Sequence changes in a minibinder against a Marinomonas response regulator receiver protein

The target was a response regulator receiver protein from Marinomonas.

Target sequence: MRSKPIAHVVEEFFQATTQKKSTINDVLKHYVEKYGENNSIELKKARHAIYLKIHRLVKSGVLVVASKSGKSTHYAKAKILEENKKQKNIPTTVVMSEKEMLFKRKAELEYELELCIAEAQGYEEMKSILPTQLNLLISKKSEAKKRAITLNGLLTSTQTILHALS

Starting binder sequence: SSDEFKRYLAALKRRHRRDIARLRRELRAAEADGGAARAEQRFLRRMLKQFKKDFVVEKARVEKLIRLFDN

In silico complex, binder last:
């Protein structure tokens, strides 16, 4: 039983692909399209061989780990990033994208703003319940308004950059 | 008063109009260039859809803030 030339398939895929980054499953799909393999045991063997070849290419600096997203690792061709001088620094690099960081920031700000809105609404509703505390409630609602202005500004800047990076 | 939030809403609407106009110009250019990949056209259409969705959410939030603090 002779395996297909996995090393050639992997290299051919990354030379030909127009995707900026790709997964092992993308390479496996290319293999299946090229050789028509449908045996589940042979597909598992092919997937493992593709993984090993990709890992060697990352270790040698030909490929880099572009991102990790959930259970998927994305690989890309290395630009000539490390032709500076001496290169000990070829190991896999895990980089959280700036876009992912900004989505997390946006979600956090949205949550904080919703809490602020609920707080201000609570003070407004209490005015009818606690008429002797009206000045306090007005003051607390005003403090919440100032926080809402700040949070809305931070959301605006975050969304503006997210749209620019899109 | 809600003047700060009214200014934010106006700025949000201006930014949205500029972004949509830019994306529409890019999409028209990609469609007119017979060499543009279908993937680029699909990407621009997805961005238009996402920007419209984001605008609906952002507008509704600012309008809520205006109502909350205008009274």
């Amino acid at each position: 039983m002779r395996s297909k030339p996995i090393a050639h398939v992997v290299e051919e895929f990354f030379q030909a692909t127009t995707q900026k980054k790709s997964t092992i499953n993308d390479v496996l799909k290319h293999y299946v399209e090229k050789y028509g393999e449908n045996n589940s045991i042979e597909l598992k063997k092919a997937r493992h061989a593709i993984y090993l070849k990709i890992h060697r290419l990352v270790k040698s600096g030909v490929l880099v780990v572009a991102s990790k997203s959930g259970k998927s690792t994305h690989y890309a061709k290395a630009k000539i990033l490390e032709e500076n001088k001496k290169q000990k620094n070829i190991p896999t690099t895990v980089v959280m994208s700036e876009k992912e960081m900004l989505f997390k920031r946006k979600a956090e700000l949205e949550y904080e703003l919703e809490l602020c809105i609920a707080e201000a609404q609570g003070y407004e509703e209490m005015k009818s319940i606690l008429p002797t505390q009206l000045n306090l409630l007005i003051s607390k609602k005003s403090e919440a308004k100032k926080r809402a202005i700040t949070l809305n500004g931070l959301l605006t800047s975050t969304q503006t950059i997210l749209h620019a990076l899109s | 008063s809600s003047d700060e939030f009214k200014r934010y809403l106006a700025a949000l609407k201006r930014r949205h109009r500029r972004d949509i106009a830019r994306l529409r110009r890019e999409l028209r250019a990609a469609e007119a260039d017979g060499g543009a990949a279908r993937a680029e056209q699909r990407f621009l259409r997805r961005m238009l859809k996402q920007f419209k969705k984001d605008f609906v959410v952002e507008k509704a939030r600012v309008e809520k803030l205006i109502r909350l603090f205008d009274n």

All structures and changes in binding described here were computed, not measured.

The first mutant, D19->E with E58->G, was flagged for a predicted loss of affinity against the starting design, the initial incumbent. Binder D19, in helix 1, had hydrogen-bonded to target H163, while binder E58, in helix 2, had grazed target Q159. The mutant could not be placed reliably on the target. A longer acid may have spoiled the hydrogen bond, or glycine may have loosened the helix, but the effects could not be separated.

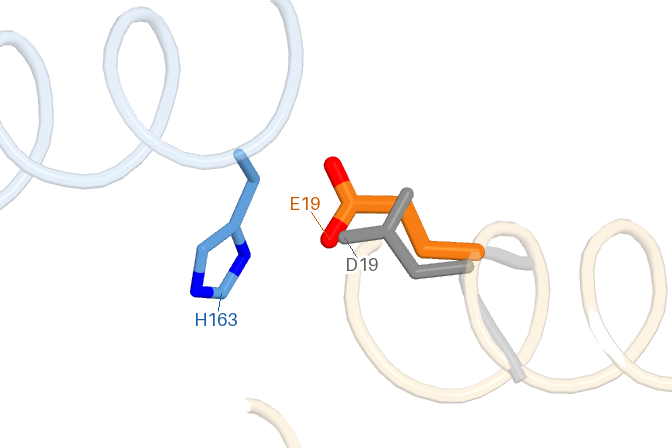
D19->E beside target H163, with the mutant laid onto the incumbent's pose, the old side chain in gray, the new one in orange and the target residue in blue. Each close-up shows one of several predicted models, with close polar atoms joined by dashes; the description keeps to bonds found in a majority of the models.

E4->W with F5->Y likely made the binder looser than the incumbent, the prediction suggested. In helix 1, binder E4 had formed a salt bridge with target K145 and rested against I149, while binder F5 had lain across target K145, A148 and I149. No dependable bound structure emerged. Removing the charge or bringing a hydroxyl onto a largely nonpolar patch could each have been responsible.

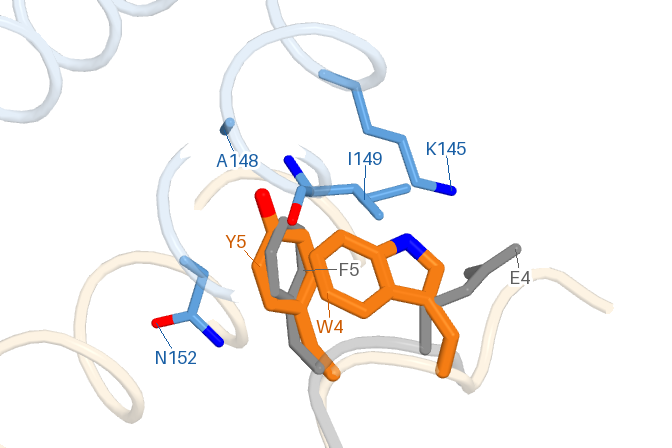
F5->Y and E4->W, laid onto the incumbent's pose, near target K145, A148, I149 and N152.

F5->N alone yielded a binder predicted to grip the target less firmly than the incumbent. Its position on the target was uncertain. The phenyl ring had covered target A148, I149 and K145, whose long stalk is itself hydrocarbon, and a short polar amide was probably a poor cover for that surface.

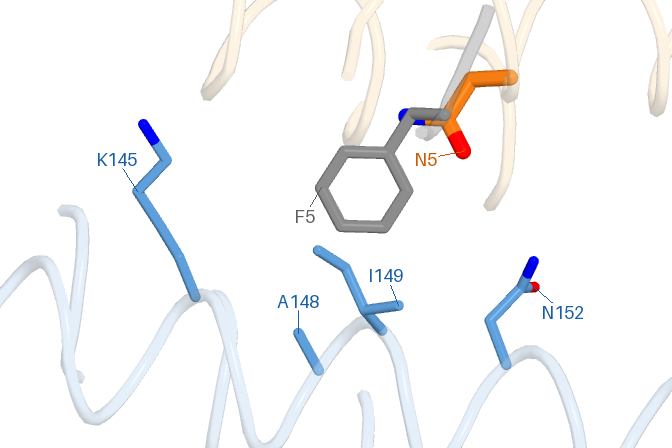
F5->N with target K145, A148, I149 and N152.

The mutant combining S2->D and F5->V was expected to bind more weakly than the incumbent. Binder S2, in the opening loop, had only brushed target K145, and the new contacts could not be established. Valine kept binder position 5 nonpolar but shortened its reach, suggesting that size mattered too, although the aspartate may have shared the blame.

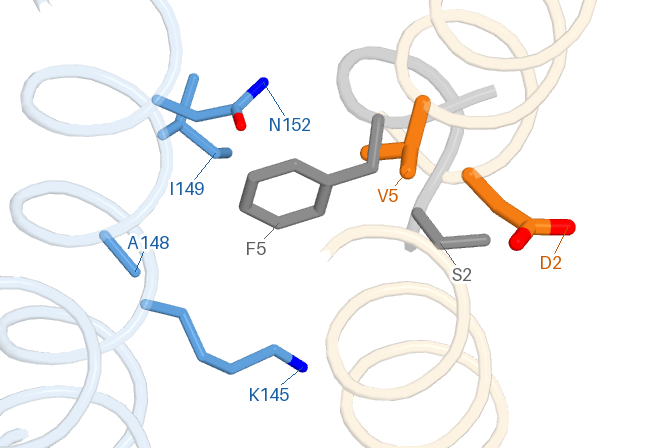
F5->V and S2->D with target K145, A148, I149 and N152.

According to the prediction, the L48->I mutant bound far better than the incumbent, and the change was carried forward. Neither side chain at this helix 2 position made lasting contact with the target. Elsewhere, binder D70 gained a salt bridge with target K145. The differently branched side chain may have adjusted how the binder's helices sat together, but local contacts did not explain the gain.

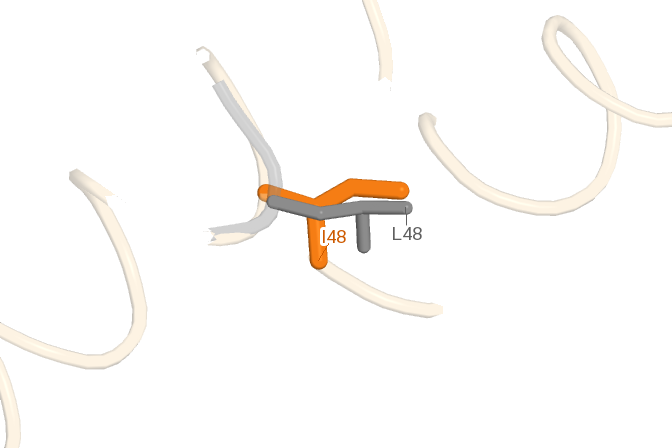
L48->I, with the old binder laid onto the new pose and no target residue near enough to draw.

F69->Q drew a flag for a large predicted loss of affinity relative to the new incumbent. Binder F69, at the end of helix 2, had nestled among target A120, K141, A144 and K145, whereas the mutant had no trustworthy placement. Small alanines flanked by lysine stalks can make a hydrophobic seat for a ring, which polar glutamine presumably filled badly.

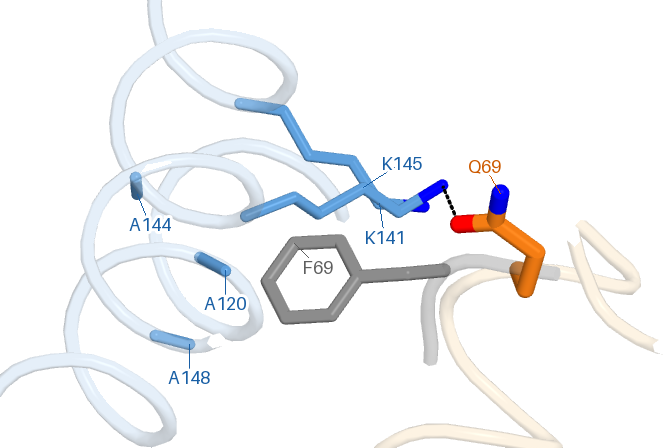
F69->Q among target A120, K141, A144, K145 and A148.

S2->E with F51->T likely produced a far looser binder than the incumbent, as modelled. Binder position 2 skimmed target K145 both before and after. Binder F51, in helix 2, had leaned on target H163, but threonine merely grazed target I41. Binder M47 also came to rest on I41, and binder Y8 lost its packing against target N152. Giving up a broad side chain beside the histidine was a plausible cause, though that change was not tested alone.

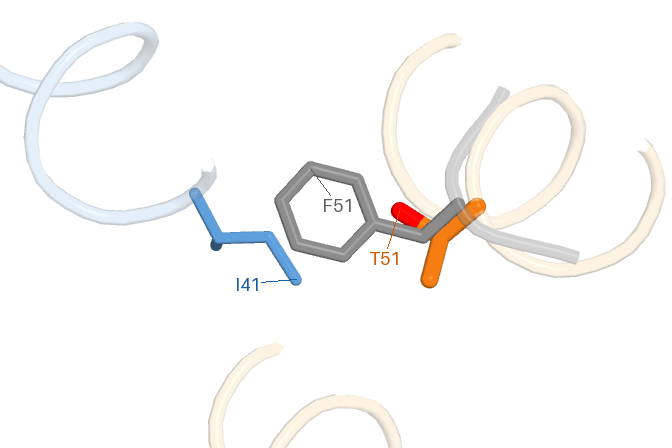
F51->T near target I41, with the old binder laid onto the new pose.

K64->N gave a binder computed to hold the target less firmly than the incumbent. In helix 2, binder K64 had paired its charge with target E114 and laid its stalk against target I117. Asparagine, short and neutral, lost the salt bridge and scarcely reached I117. Lysine apparently suited the site by serving an acidic and a nonpolar neighbor at once.

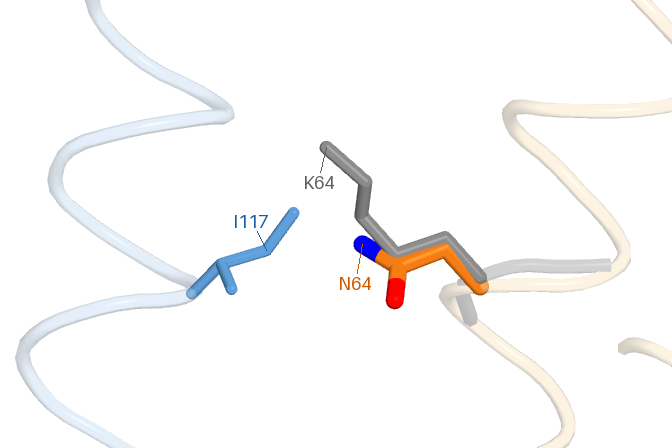
K64->N near target I117, with the old binder laid onto the new pose.

With G35->Y and F43->T, both in helix 2, binding was expected to be far weaker than the incumbent's. Binder G35 had made no sustained contact, and the tyrosine reached target M1. Binder F43 had rested on target H48, and the threonine found no steady partner. The pose shifted: binder Y8 gained a hydrogen bond to the backbone of target N152 and binder M47 met target S166, but binder F69 left target A144 and binder D70 lost its salt bridge to target K145. The new contacts seemingly did not repay those surrendered.

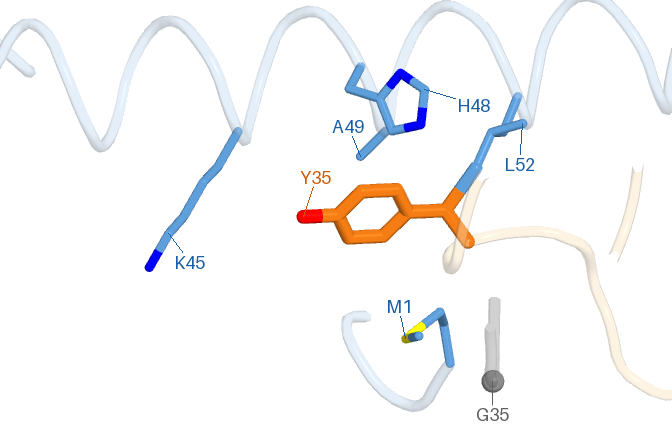
G35->Y with target M1, K45, H48, A49 and L52, the old binder laid onto the new pose.

Y8->H with F51->T was flagged for a large predicted drop in affinity from the incumbent. Binder Y8, in helix 1, had packed against target N152 and hydrogen-bonded to T156, while binder F51 had covered target H163. The mutant's bound arrangement was unresolved. A second poor result involving F51->T strengthened the suspicion against it without clearing Y8->H.

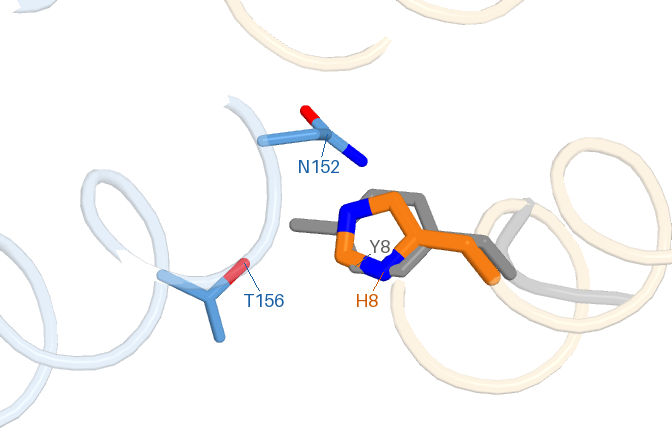
Y8->H, laid onto the incumbent's pose, beside target N152 and T156.

D33->R with L68->V was flagged for a predicted gain in affinity over the incumbent, and both changes were kept. Binder position 33, in helix 1, had no persistent target contact in either form. In helix 2, binder L68 had touched target I117, A120 and Q121. Valine retained only Q121 among these, along with the backbone hydrogen bond to target K141. The reduced packing did not explain the improvement, and neither change could be credited alone.

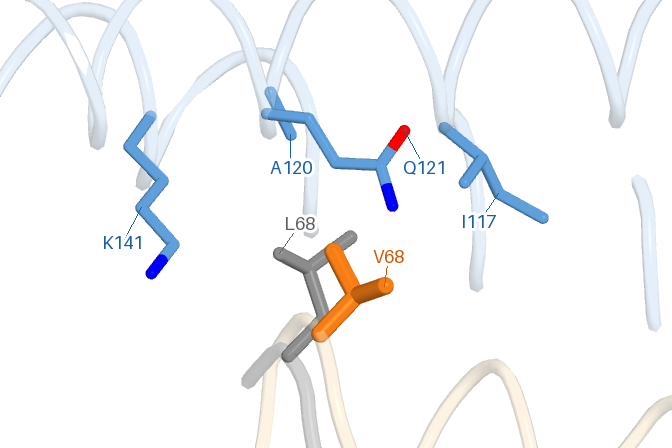
L68->V with target I117, A120, Q121 and K141.

D54->T with L65->I, both in helix 2, likely left the binder far looser than the updated incumbent, by the computed comparison. Binder D54 had hydrogen-bonded to target Q159 and H163, and binder L65 had fitted against target L113, I117 and N152. No convincing complex was obtained. Threonine may have failed to replace the carboxylate's hydrogen bonds, or isoleucine, branching nearer the backbone, may have fitted poorly.

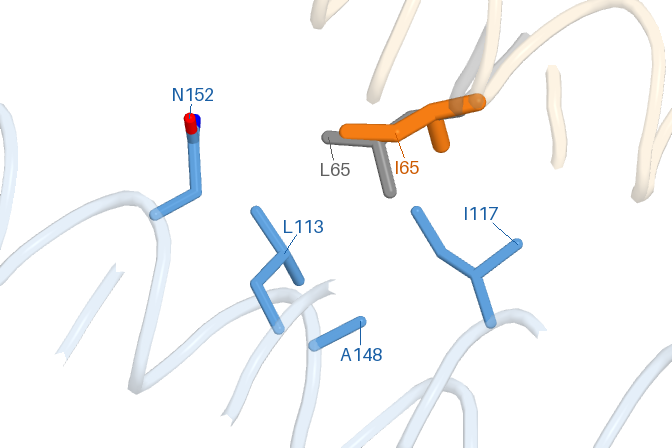
L65->I, laid onto the incumbent's pose, with target L113, I117, A148 and N152.

F5->E with M47->L yielded a binder whose predicted grip was far weaker than the incumbent's. Binder F5 had spanned target K145, A148, I149 and N152, whereas binder M47, in helix 2, had hardly met target S166. The mutant could not be positioned with confidence. A charge on that largely nonpolar patch seemed the likelier cause, in keeping with the earlier replacements of F5, though M47->L may have contributed.

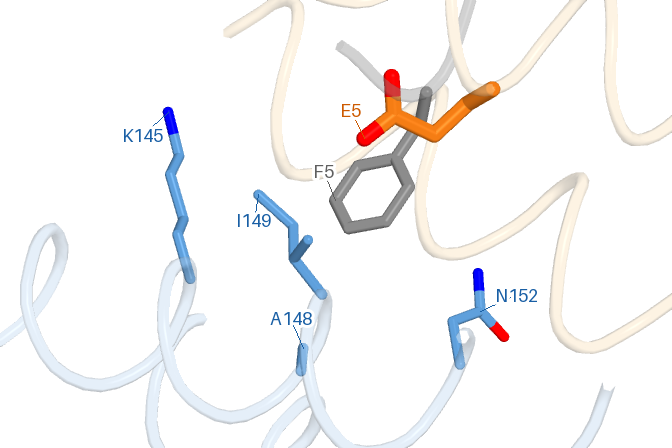
F5->E facing target K145, A148, I149 and N152.

The L65->F mutant was expected to bind far more weakly than the incumbent. Leucine had sat against target L113, I117 and N152, and with phenylalanine there was no reliable pose to inspect. Both side chains are hydrophobic, so the result pointed to shape: the space probably accommodated leucine more readily than a larger, rigid ring.

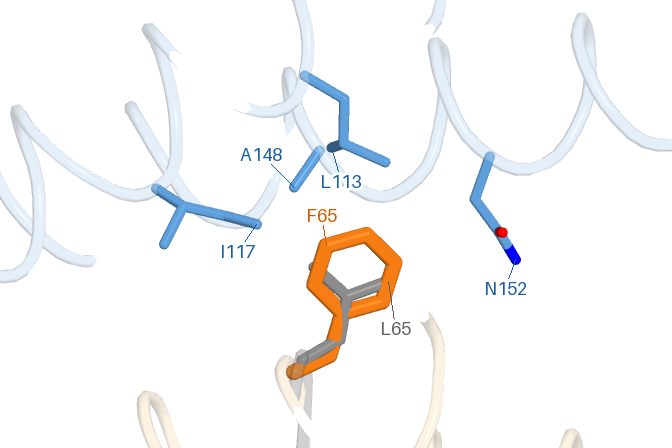
L65->F, laid onto the incumbent's pose, among target L113, I117, A148 and N152.

According to the prediction, the mutant carrying Y8->I and F43->K bound far better than the incumbent, and both changes were retained. Binder Y8 had packed against target N152 and hydrogen-bonded to T156, yet isoleucine only brushed N152. Binder position 43, by then just grazing target S166, did the same as lysine, and binder V68 lost its contact with target Q121. The contacts did not account for the gain, but they suggested that the tyrosine's hydrogen bond was dispensable.

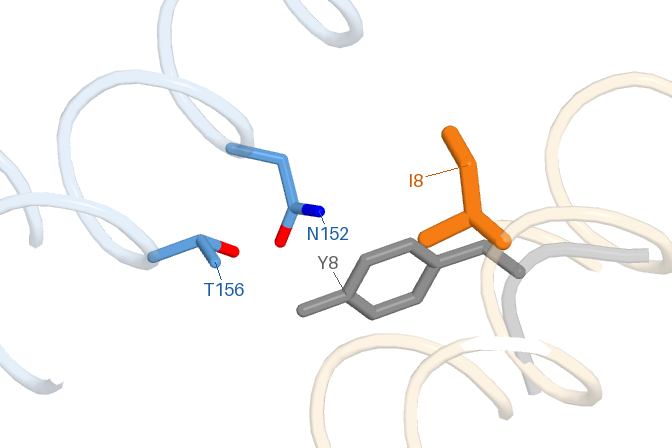
Y8->I beside target N152 and T156.

E4->W with F69->L raised a flag for a large predicted affinity loss against that incumbent. Binder E4 had rested on target I149, while tryptophan made no stable contact. Binder F69 had engaged target A120, K141, A144, K145 and A148, of which leucine kept only K145. Binder V68 gained packing against target I117 and binder N71 a backbone hydrogen bond to target K141, but binder S1 lost its backbone hydrogen bond to target K145. Leucine probably underfilled the ring's seat, although the tryptophan may also have cost something.

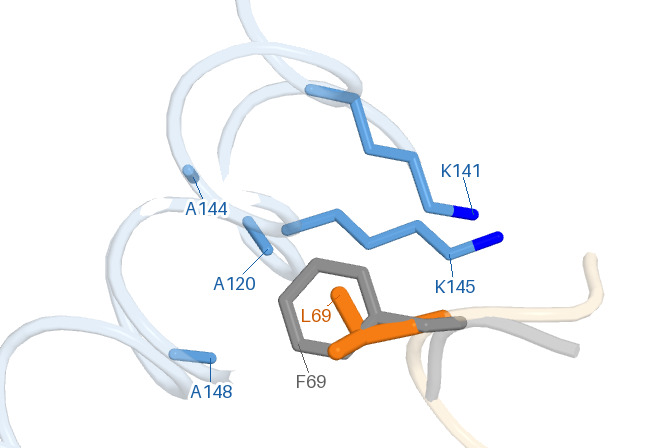
F69->L with target A120, K141, A144, K145 and A148.

F51->R with E63->K likely made the binder neither tighter nor looser in the prediction, so the incumbent stayed. Arginine preserved the packing of binder F51 against target H163 and added a hydrogen bond to it. Binder position 63, in helix 2, had no regular target partner before or after. Set beside the threonine mutants, this suggested that reaching H163 mattered more than having an aromatic ring.

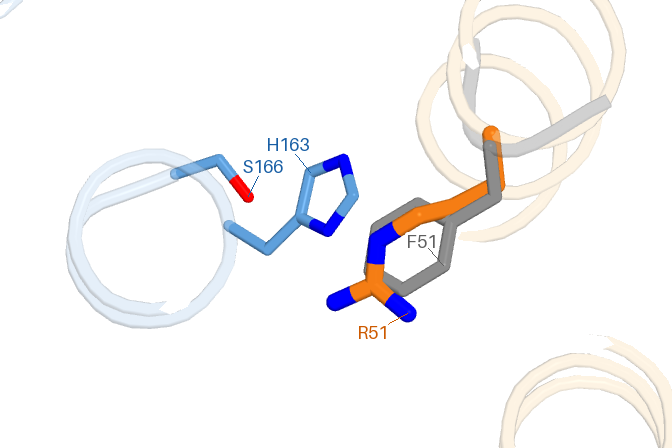
F51->R beside target H163 and S166.

The best design overall carried Y8->I, D33->R, F43->K, L48->I and L68->V. It was predicted to bind far better than the starting design, and its interface was modelled with confidence.

Final binder sequence: SSDEFKRILAALKRRHRRDIARLRRELRAAEARGGAARAEQRKLRRMIKQFKKDFVVEKARVEKLIRVFDN

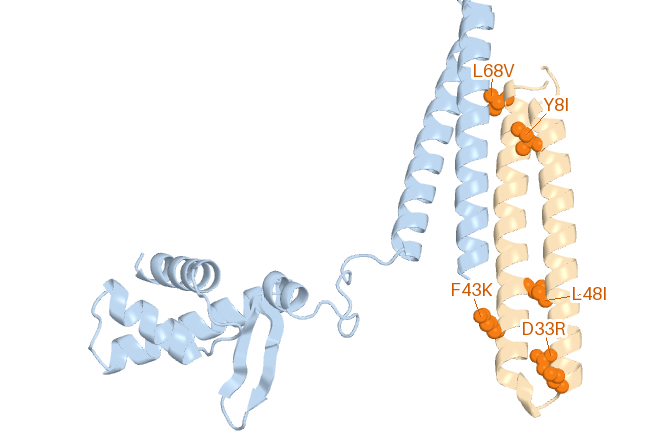
The whole final complex, with the target in pale blue, the binder in pale orange and the side chains that differ from the start as orange spheres.

The predictions favored a binder with well-fitted hydrophobic side chains along the target's helices: phenylalanine at binder position 5 over target K145, A148 and I149, phenylalanine at binder position 69 in the seat around target A120 and A144, and leucine at binder position 65 against target L113 and I117. Around these they favored complementary charges, with binder K64 facing target E114. Binder R61 and D70 also paired with target E110 and K145, respectively, though neither was varied. On the weaker evidence of paired changes, target H163 was best served by a long or broad side chain at binder position 51 and by binder D54, which also hydrogen-bonded to target Q159.

The predicted gains came from positions that ended with little or no side-chain contact: binder I48 alone, and R33 with V68 and I8 with K43 as pairs. The predictions argued for keeping these and for avoiding smaller or more polar replacements of binder F5 and F69, a differently shaped side chain at L65, a short neutral one at K64 and, less certainly, threonine in place of F51.